Designing a helical minibinder for an ArsR family regulator

A leucine set among alanines and glycines is the landmark of this helical site on an ArsR family transcriptional regulator from Microlunatus phosphovorus. All structures here are models, and each verdict on whether a change helps, harms or spares binding is computed rather than measured.

Target sequence: MGMAVTDWSAARVAVDAEALGRIGTALADPTRRRLLLALVTGPAFPSDLAADLALTRGNVSNHLACLRGCGLVSTTPVGRRVRYELADPRLAERWPSWRSWC

Starting binder sequence: MEEEEEEELSAEEILEEKESFLREFGKQLKLFAEIIKNFKKTAESEEEARLGALILRNQMEKFIEKFKEFLKALQ

Structure prediction before any mutation:
């Protein structure tokens, strides 16, 4: 979906802003940031993430649902379990240090 | 000094840098979202709406270019 002037409508602007805001809100929580960083090394099950971060399974599941809802992670069923991964694998390659941001 | 690799950054320091980037990136996304919402609220004429849209487009392009520049520096 392009951002050309002819595509610039009130409805499209409102949708884009809401999506950007949801992603920004998801990233405001330090636990969700840590979960995203844990997924940089590859897909994982919620039980593995809970163990790695010393969190409860329910807490992890709630945070992962938030990240999925705003489009930062995706799921793949593996048998009866659900495996999470970054929605765009290039996210792991695109996260810059804060120094170059300044 | 110049870059992270000249200092032996521990794994924890690298993780903290990436977490800090995510925090700041999220703040920028929220700022862009608020600017877009305020544009919709404050445009009082067709000319004002068009000018606001061009300003928002320019800010988005700058954000994308900064992100691309960082990715190039990482190689």
């Amino acid at each position: 979906m392009g951002m050309a002037v002819t595509d610039w409508s009130a409805a499209r602007v409102a949708v884009d802003a809401e999506a950007l805001g949801r992603i920004g809100t998801a990233l405001a929580d330090p636990t969700r940031r840590r979960l995203l960083l844990a997924l940089v090394t590859g897909p994982a099950f919620p039980s593995d993430l809970a163990a790695d971060l010393a969190l409860t399974r329910g807490n992890v599941s709630n945070h992962l649902a938030c990240l999925r809802g705003c489009g930062l992670v995706s799921t793949t069923p593996v048998g009866r379990r659900v495996r999470y991964e970054l929605a765009d694998p290039r996210l792991a390659e695109r996260w810059p240090s804060w120094r170059s941001w300044c | 000094m110049e870059e992270e690799e000249e200092e032996e950054l521990s794994a924890e320091e690298i993780l903290e840098e990436k977490e800090s980037f995510l925090r700041e990136f999220g703040k920028q996304l929220k700022l862009f979202a608020e600017i877009i919402k305020n544009f919709k609220k404050t445009a009082e004429s067709e000319e004002e709406a068009r000018l606001g849209a061009l300003i928002l487009r320019n800010q988005m392009e700058k954000f994308i270019e900064k992100f691309k520049e960082f990715l190039k520096a990482l190689q």

The binder has 75 residues and two helices. Along helix 1, its Leu15, Lys18, Glu19 and Leu22 meet target Leu37, and Glu19 forms a salt bridge with target Arg33. Further on, binder Phe32 and Ala33 touch that landmark leucine, target Leu20. Each trial changes the working design, the best so far, and is compared with it.

Trial 1. E4Q + I36F gives a predicted loss. Binder Glu4 has no steady contact, whereas Ile36 rests against target Val13 and Ala17. A rigid ring may fit poorly there in this design, but the variant cannot be placed reliably on the target, and neither change is tested alone.

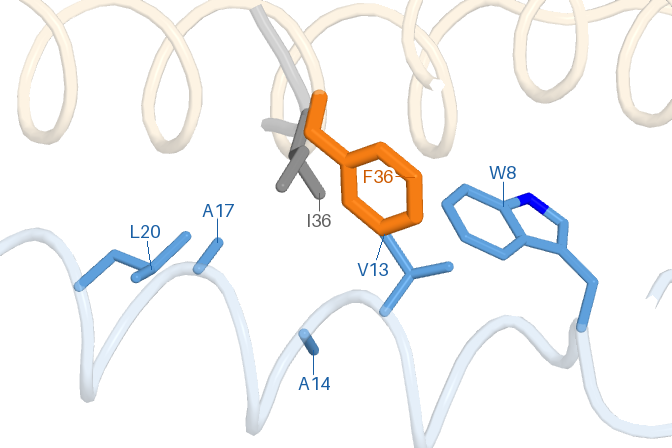
I36F laid onto the earlier pose near target Val13 and Ala17, with the old side chain gray, the new one orange and target residues blue. Here and below, any dashes link polar atoms that lie close in one sampled model; the text follows the consensus of the predictions, so the two can differ.

Trial 2. E17A + I36T + K37H + R50K leaves predicted binding about level, in a different pose. Binder position 17 trades target Trp98 for a glancing touch on Val5 and Trp8, and positions 36 and 37 lose contact. Binder Lys50 newly reaches target Trp95 and Trp98, which may compensate. The working design stays.

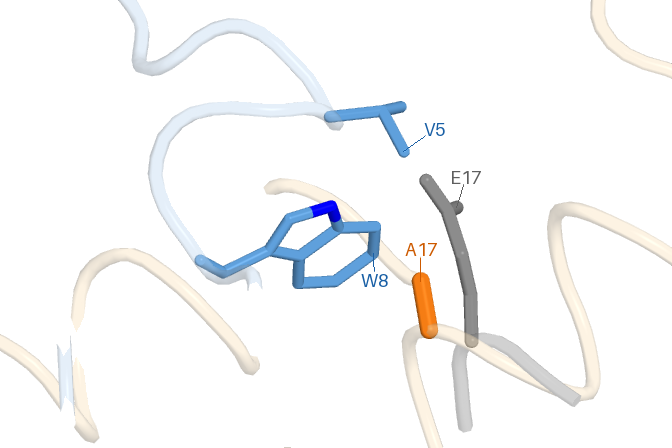
E17A, with the old binder laid onto the new pose, near target Val5 and Trp8.

Trial 3. E17L + E19R + G26E + F70K is computed to be unfavorable, and no trustworthy pose emerges. E19R puts a positive charge where the binder paired with target Arg33, while G26E adds bulk and charge close to target Gly24 and Leu27. Either could disturb the fit, as could the accompanying changes.

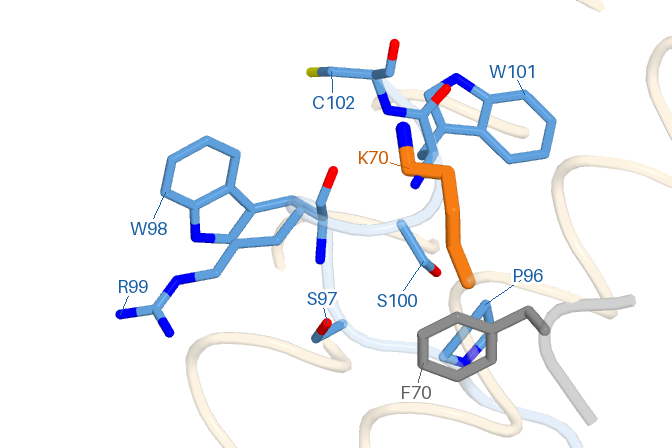
F70K laid onto the earlier pose beside target Pro96 through Cys102.

Trial 4. L15I + R23K is predicted to destabilize the complex. Binder Leu15 lies against target Leu37, and binder Arg23 sits beside the like charge of target Arg33. Both changes are conservative, yet the model finds no dependable pose. The old contacts do not explain why.

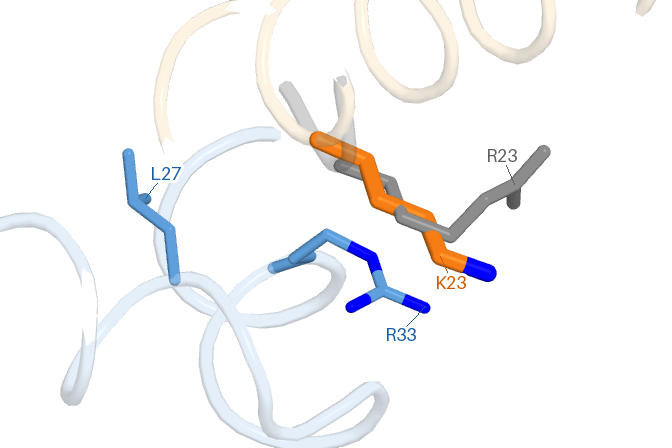
R23K laid onto the earlier pose near target Leu27 and Arg33.

Trial 5. E17L + I36V + F70K brings a predicted loss, with placement uncertain. Binder Glu17 had touched target Trp98, and valine offers less surface to target Val13 and Ala17 than Ile36 did. E17L and F70K also appear in trial 3, which makes them suspects without separating their effects.

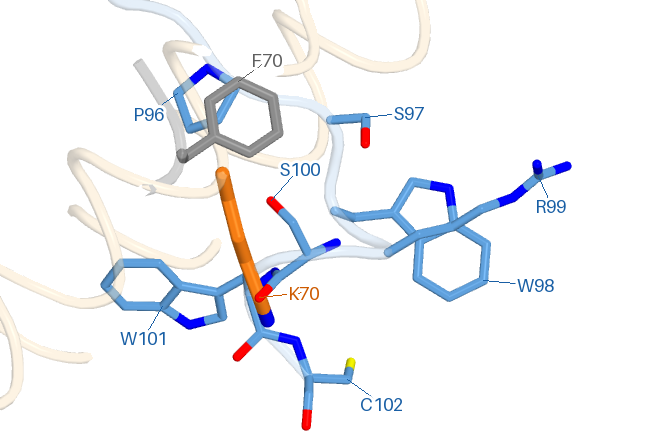
F70K on the earlier pose, with target Trp98, Trp101 and their neighbors.

Trial 6. For E4S + R50I, the computed effect is unfavorable. Neither original binder residue holds a steady target contact, and the variant has no reliable pose, so the contacts offer no explanation.

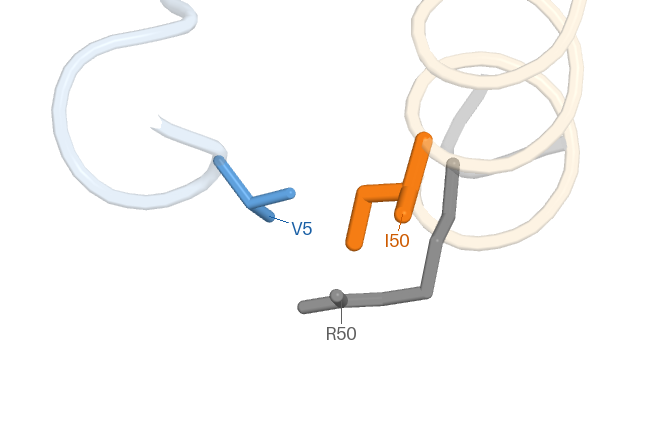
R50I laid onto the earlier pose near target Val5.

Trial 7. F67Y + F70V is predicted to destabilize the complex, which no longer has a well-defined arrangement. Neither phenylalanine on binder helix 2 steadily touches the target. Adding a hydroxyl to one and shrinking the other might disturb the binder's own packing, though that is conjecture.

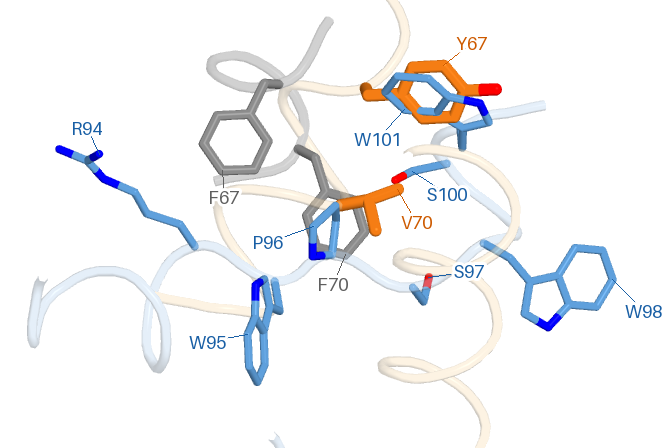
F67Y and F70V laid onto the earlier pose near target Trp95, Trp98 and Trp101.

Trial 8. A predicted loss follows E17P + K30R + R57Q, and the pose is unresolved. Binder Glu17 had touched target Trp98 and Lys30 had touched target Gly24, while Arg57 had no steady partner. Proline removes a backbone hydrogen bond within helix 1, making it a plausible but unproven cause.

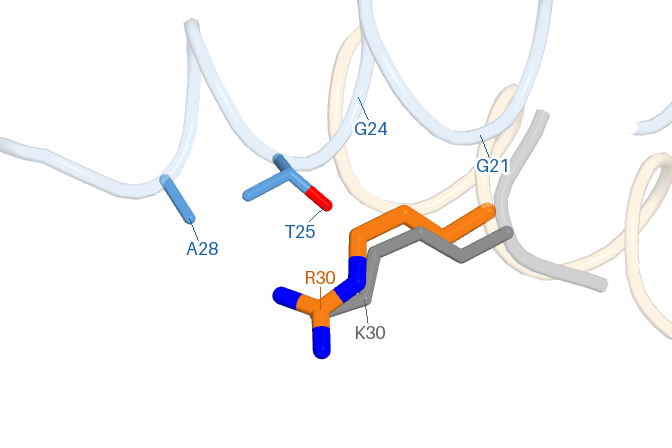
K30R near target Gly21, Gly24, Thr25 and Ala28.

Trial 9. I36M + F39I + F63I is computed to be roughly neutral and is not kept. As the pose shifts, the binder's flexible Met36 retains target Val13 and Ala17 and adds Asp16 and Trp101. Binder positions 39 and 56 lose target Trp8, however, so the effects may cancel.

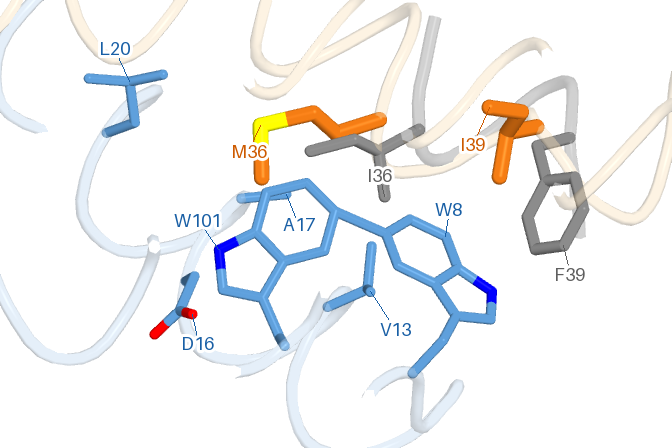
I36M and F39I with target Trp8, Val13, Asp16, Ala17, Leu20 and Trp101.

Trial 10. E3Y + F25Y + M60R yields a predicted loss and no convincing pose. Of these binder positions, only Phe25 had met the target, grazing Leu27. M60R puts a charge near target Leu20, which may be costly, but its effect is not isolated.

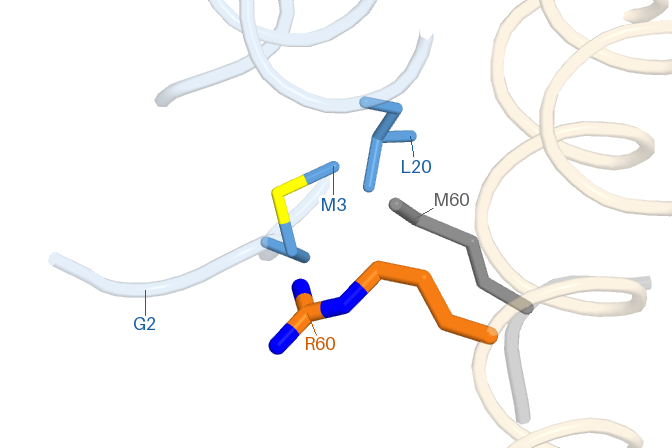
M60R laid onto the earlier pose near target Gly2, Met3 and Leu20.

Trial 11. With E2S + F21E + R50K, predicted binding is essentially unchanged, and the working design stands. Binder position 21 gives up target Trp101, and contacts with target Ala17 and Trp8 lapse at binder Ala33 and Leu56. The shifted pose may compensate by bringing binder Arg57 to target Trp8 and Met60 to target Asp16 and Leu20.

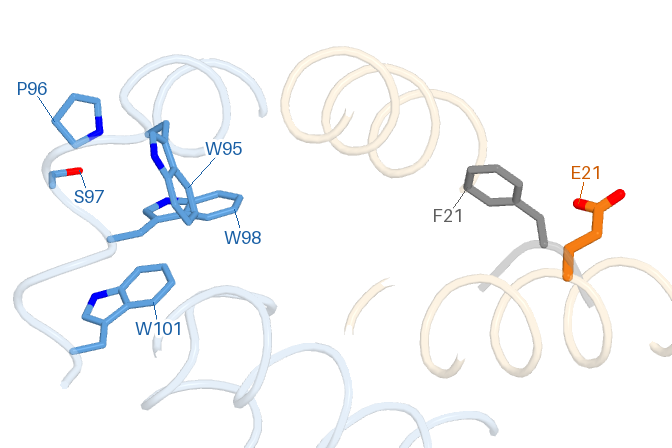
F21E near target Trp95, Trp98 and Trp101.

Trial 12. E17D + E19D + F32M produces no clear predicted gain or loss and is set aside. In a different pose, binder Asp17 meets target Trp8 instead of Trp98, and Met32 retains target Leu20. The shorter Asp19 loses the salt bridge with target Arg33, suggesting that this pairing is dispensable.

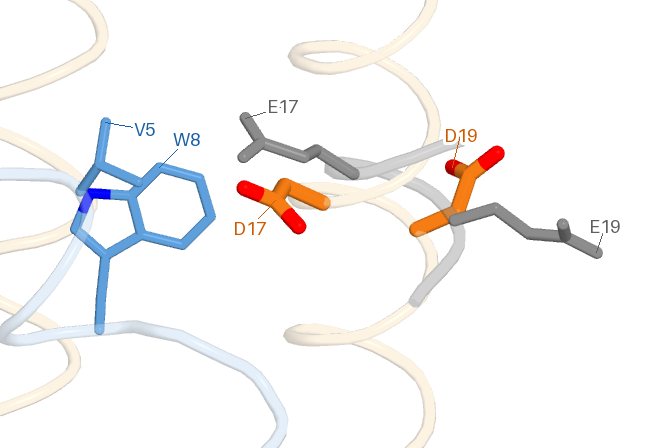
E19D and E17D, with the old binder laid onto the new pose and target Val5 and Trp8 drawn.

Trial 13. L29A + K68R is computed to be favorable, and both changes enter the working design. Binder Leu29 lay against target Ile23 and Gly24, whereas Ala29 meets Leu20. Binder Arg68 newly touches target Glu93. The smaller residue may let the helices reseat: binder Lys40 gains target Ala14 and Met60 gains Asp16, although binder Ala33 and Leu56 lose contacts.

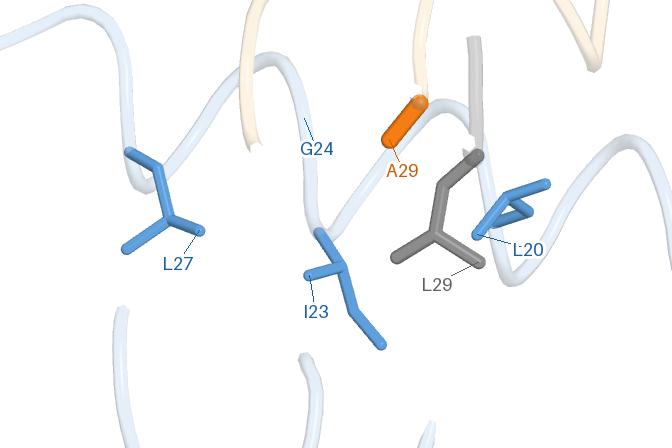
L29A with target Leu20, Ile23, Gly24 and Leu27.

Trial 14. K40I + R57V + E61M is predicted to make little difference and is not adopted. The pose differs, and none of the new side chains holds a target contact. Binder position 40 loses target Ala14, while position 57 loses target Trp8 but escapes the like charge of target Arg12, perhaps an even trade.

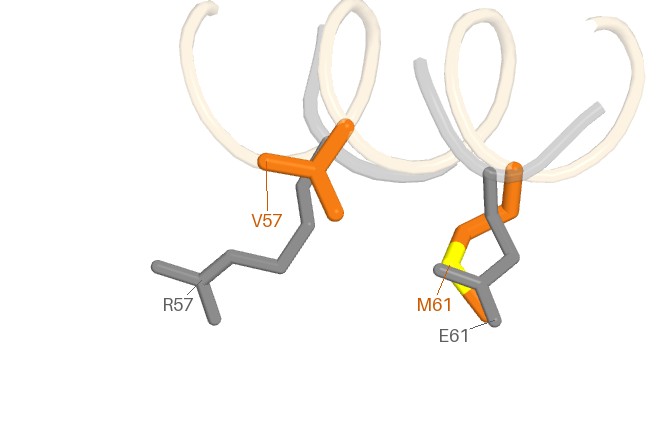
R57V and E61M, with the old binder laid onto the new pose and no target residue close enough to draw.

Trial 15. I36Y + F67L + L74I delivers a predicted gain and is carried forward. Binder Tyr36 spans target Val13 and Ala17, where isoleucine had been touching only Ala17. Binder Leu67 and Ile74 newly reach target Trp95 and Val40, respectively. This nonpolar coverage may outweigh contacts lost by binder Phe32 and Lys40. Given trial 1, a ring at position 36 is evidently no guarantee.

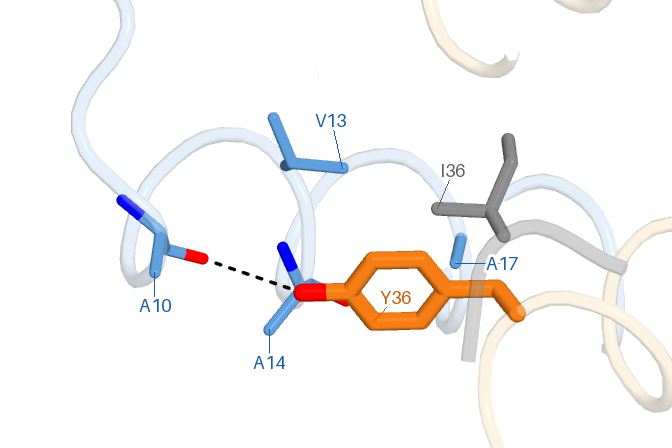
I36Y with target Ala10, Val13, Ala14 and Ala17.

Trial 16. M60F + I64R causes a large predicted loss, leaving no credible pose. Binder Met60 had covered target Asp16, Ala17 and Leu20, with binder Ile64 also on Leu20. A rigid ring and a new charge probably suit this close, largely nonpolar packing poorly, though their shares of the loss are unknown.

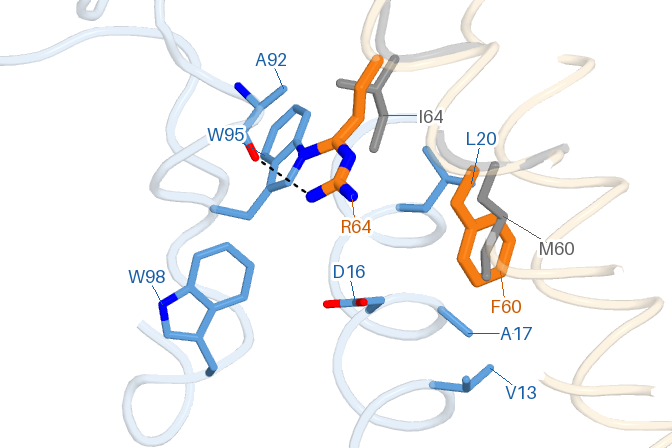
M60F and I64R near target Asp16, Ala17, Leu20 and Trp95.

Trial 17. R23K + K30L is predicted to stabilize the complex greatly, and the working design takes both. Binder Lys23 still faces the like charge of target Arg33, while Leu30 adds target Gly21 to the existing Gly24 contact. Glycines leave helix backbone exposed, which leucine can cover without burying a charge. The pose shifts, bringing binder Ala33, Ala53 and Glu61 to target Leu20, Ser9 and Trp98, respectively. Since R23K also appears in unfavorable trial 4, Leu30 is the likelier contributor, though it is never tested alone.

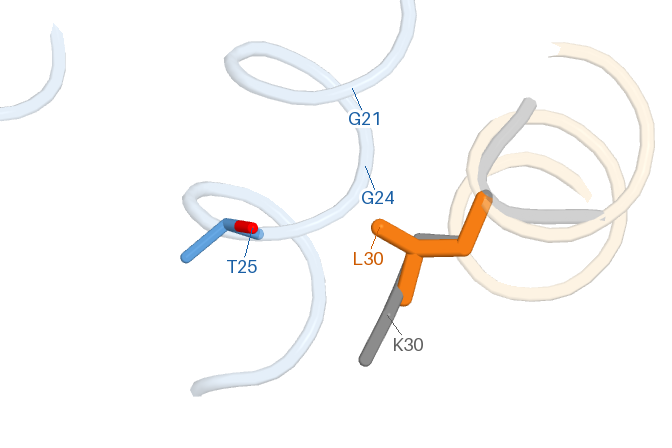
K30L with target Gly21, Gly24 and Thr25.

Trial 18. E19L + K40L + S45G + A49F gives a predicted gain, and all are kept. Binder Leu19 gives up salt bridges with target Arg33 and Arg34 but stays against both and adds Leu37. Binder Leu40 covers target Ala10, Val13 and Ala14, where lysine only brushed Ala10. Binder Phe49 newly reaches target Thr6, Ser9 and Ala10, while Gly45, in the loop, has no steady contact. The broader packing plausibly outweighs the lost charge pairs and the contacts dropped by binder Leu15 and Ala53.

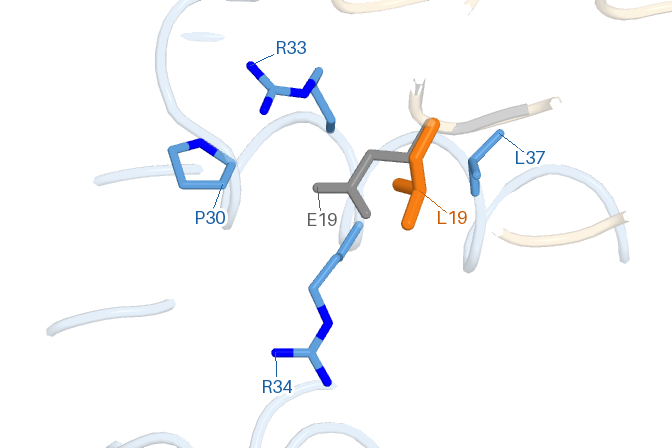
E19L with target Pro30, Arg33, Arg34 and Leu37.

The design from trial 18 is the best overall. It carries E19L + R23K + L29A + K30L + I36Y + K40L + S45G + A49F + F67L + K68R + L74I, has a confidently modelled interface, and is predicted to bind far better than the start.

Final binder sequence: MEEEEEEELSAEEILEEKLSFLKEFGKQALLFAEIYKNFLKTAEGEEEFRLGALILRNQMEKFIEKLREFLKAIQ

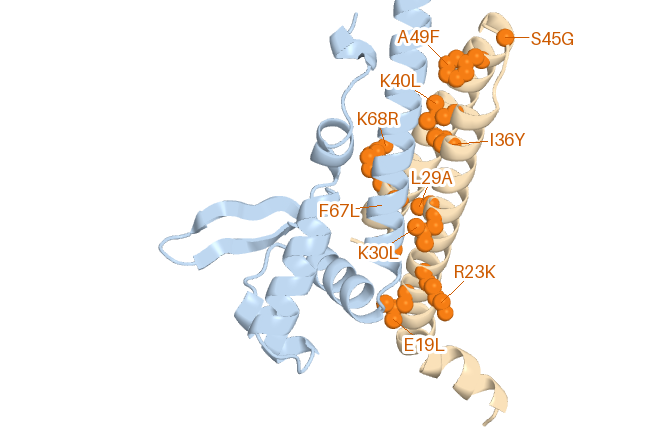
The whole final complex, with the target pale blue, the binder pale orange and side chains that differ from the start as orange spheres.

The predictions favor broad nonpolar coverage of the target from Thr6 to Gly24. Target Leu20 is the hub, surrounded by small alanines at binder positions 29 and 33 and by binder Phe32, Tyr36, Met60 and Phe63. Larger side chains cover the target's small residues: binder Leu30 over Gly21 and Gly24, Tyr36 over Val13 and Ala17, Leu40 over Ala10 and Ala14, and Phe49 over Thr6 and Ser9.

Around target Arg33 and Leu37, the models favor leucines at binder positions 19 and 22, with no salt bridge required. Binder Ile74 covers target Val40, and binder Arg57 pairs with target Asp16 despite nearby target Arg12.

The predictions argue against charge at binder positions 60 and 64, a ring at 60, arginine at 19 or 30, proline within helix 1, and replacing Phe70. Because every change was tested in combination, these preferences remain inferences.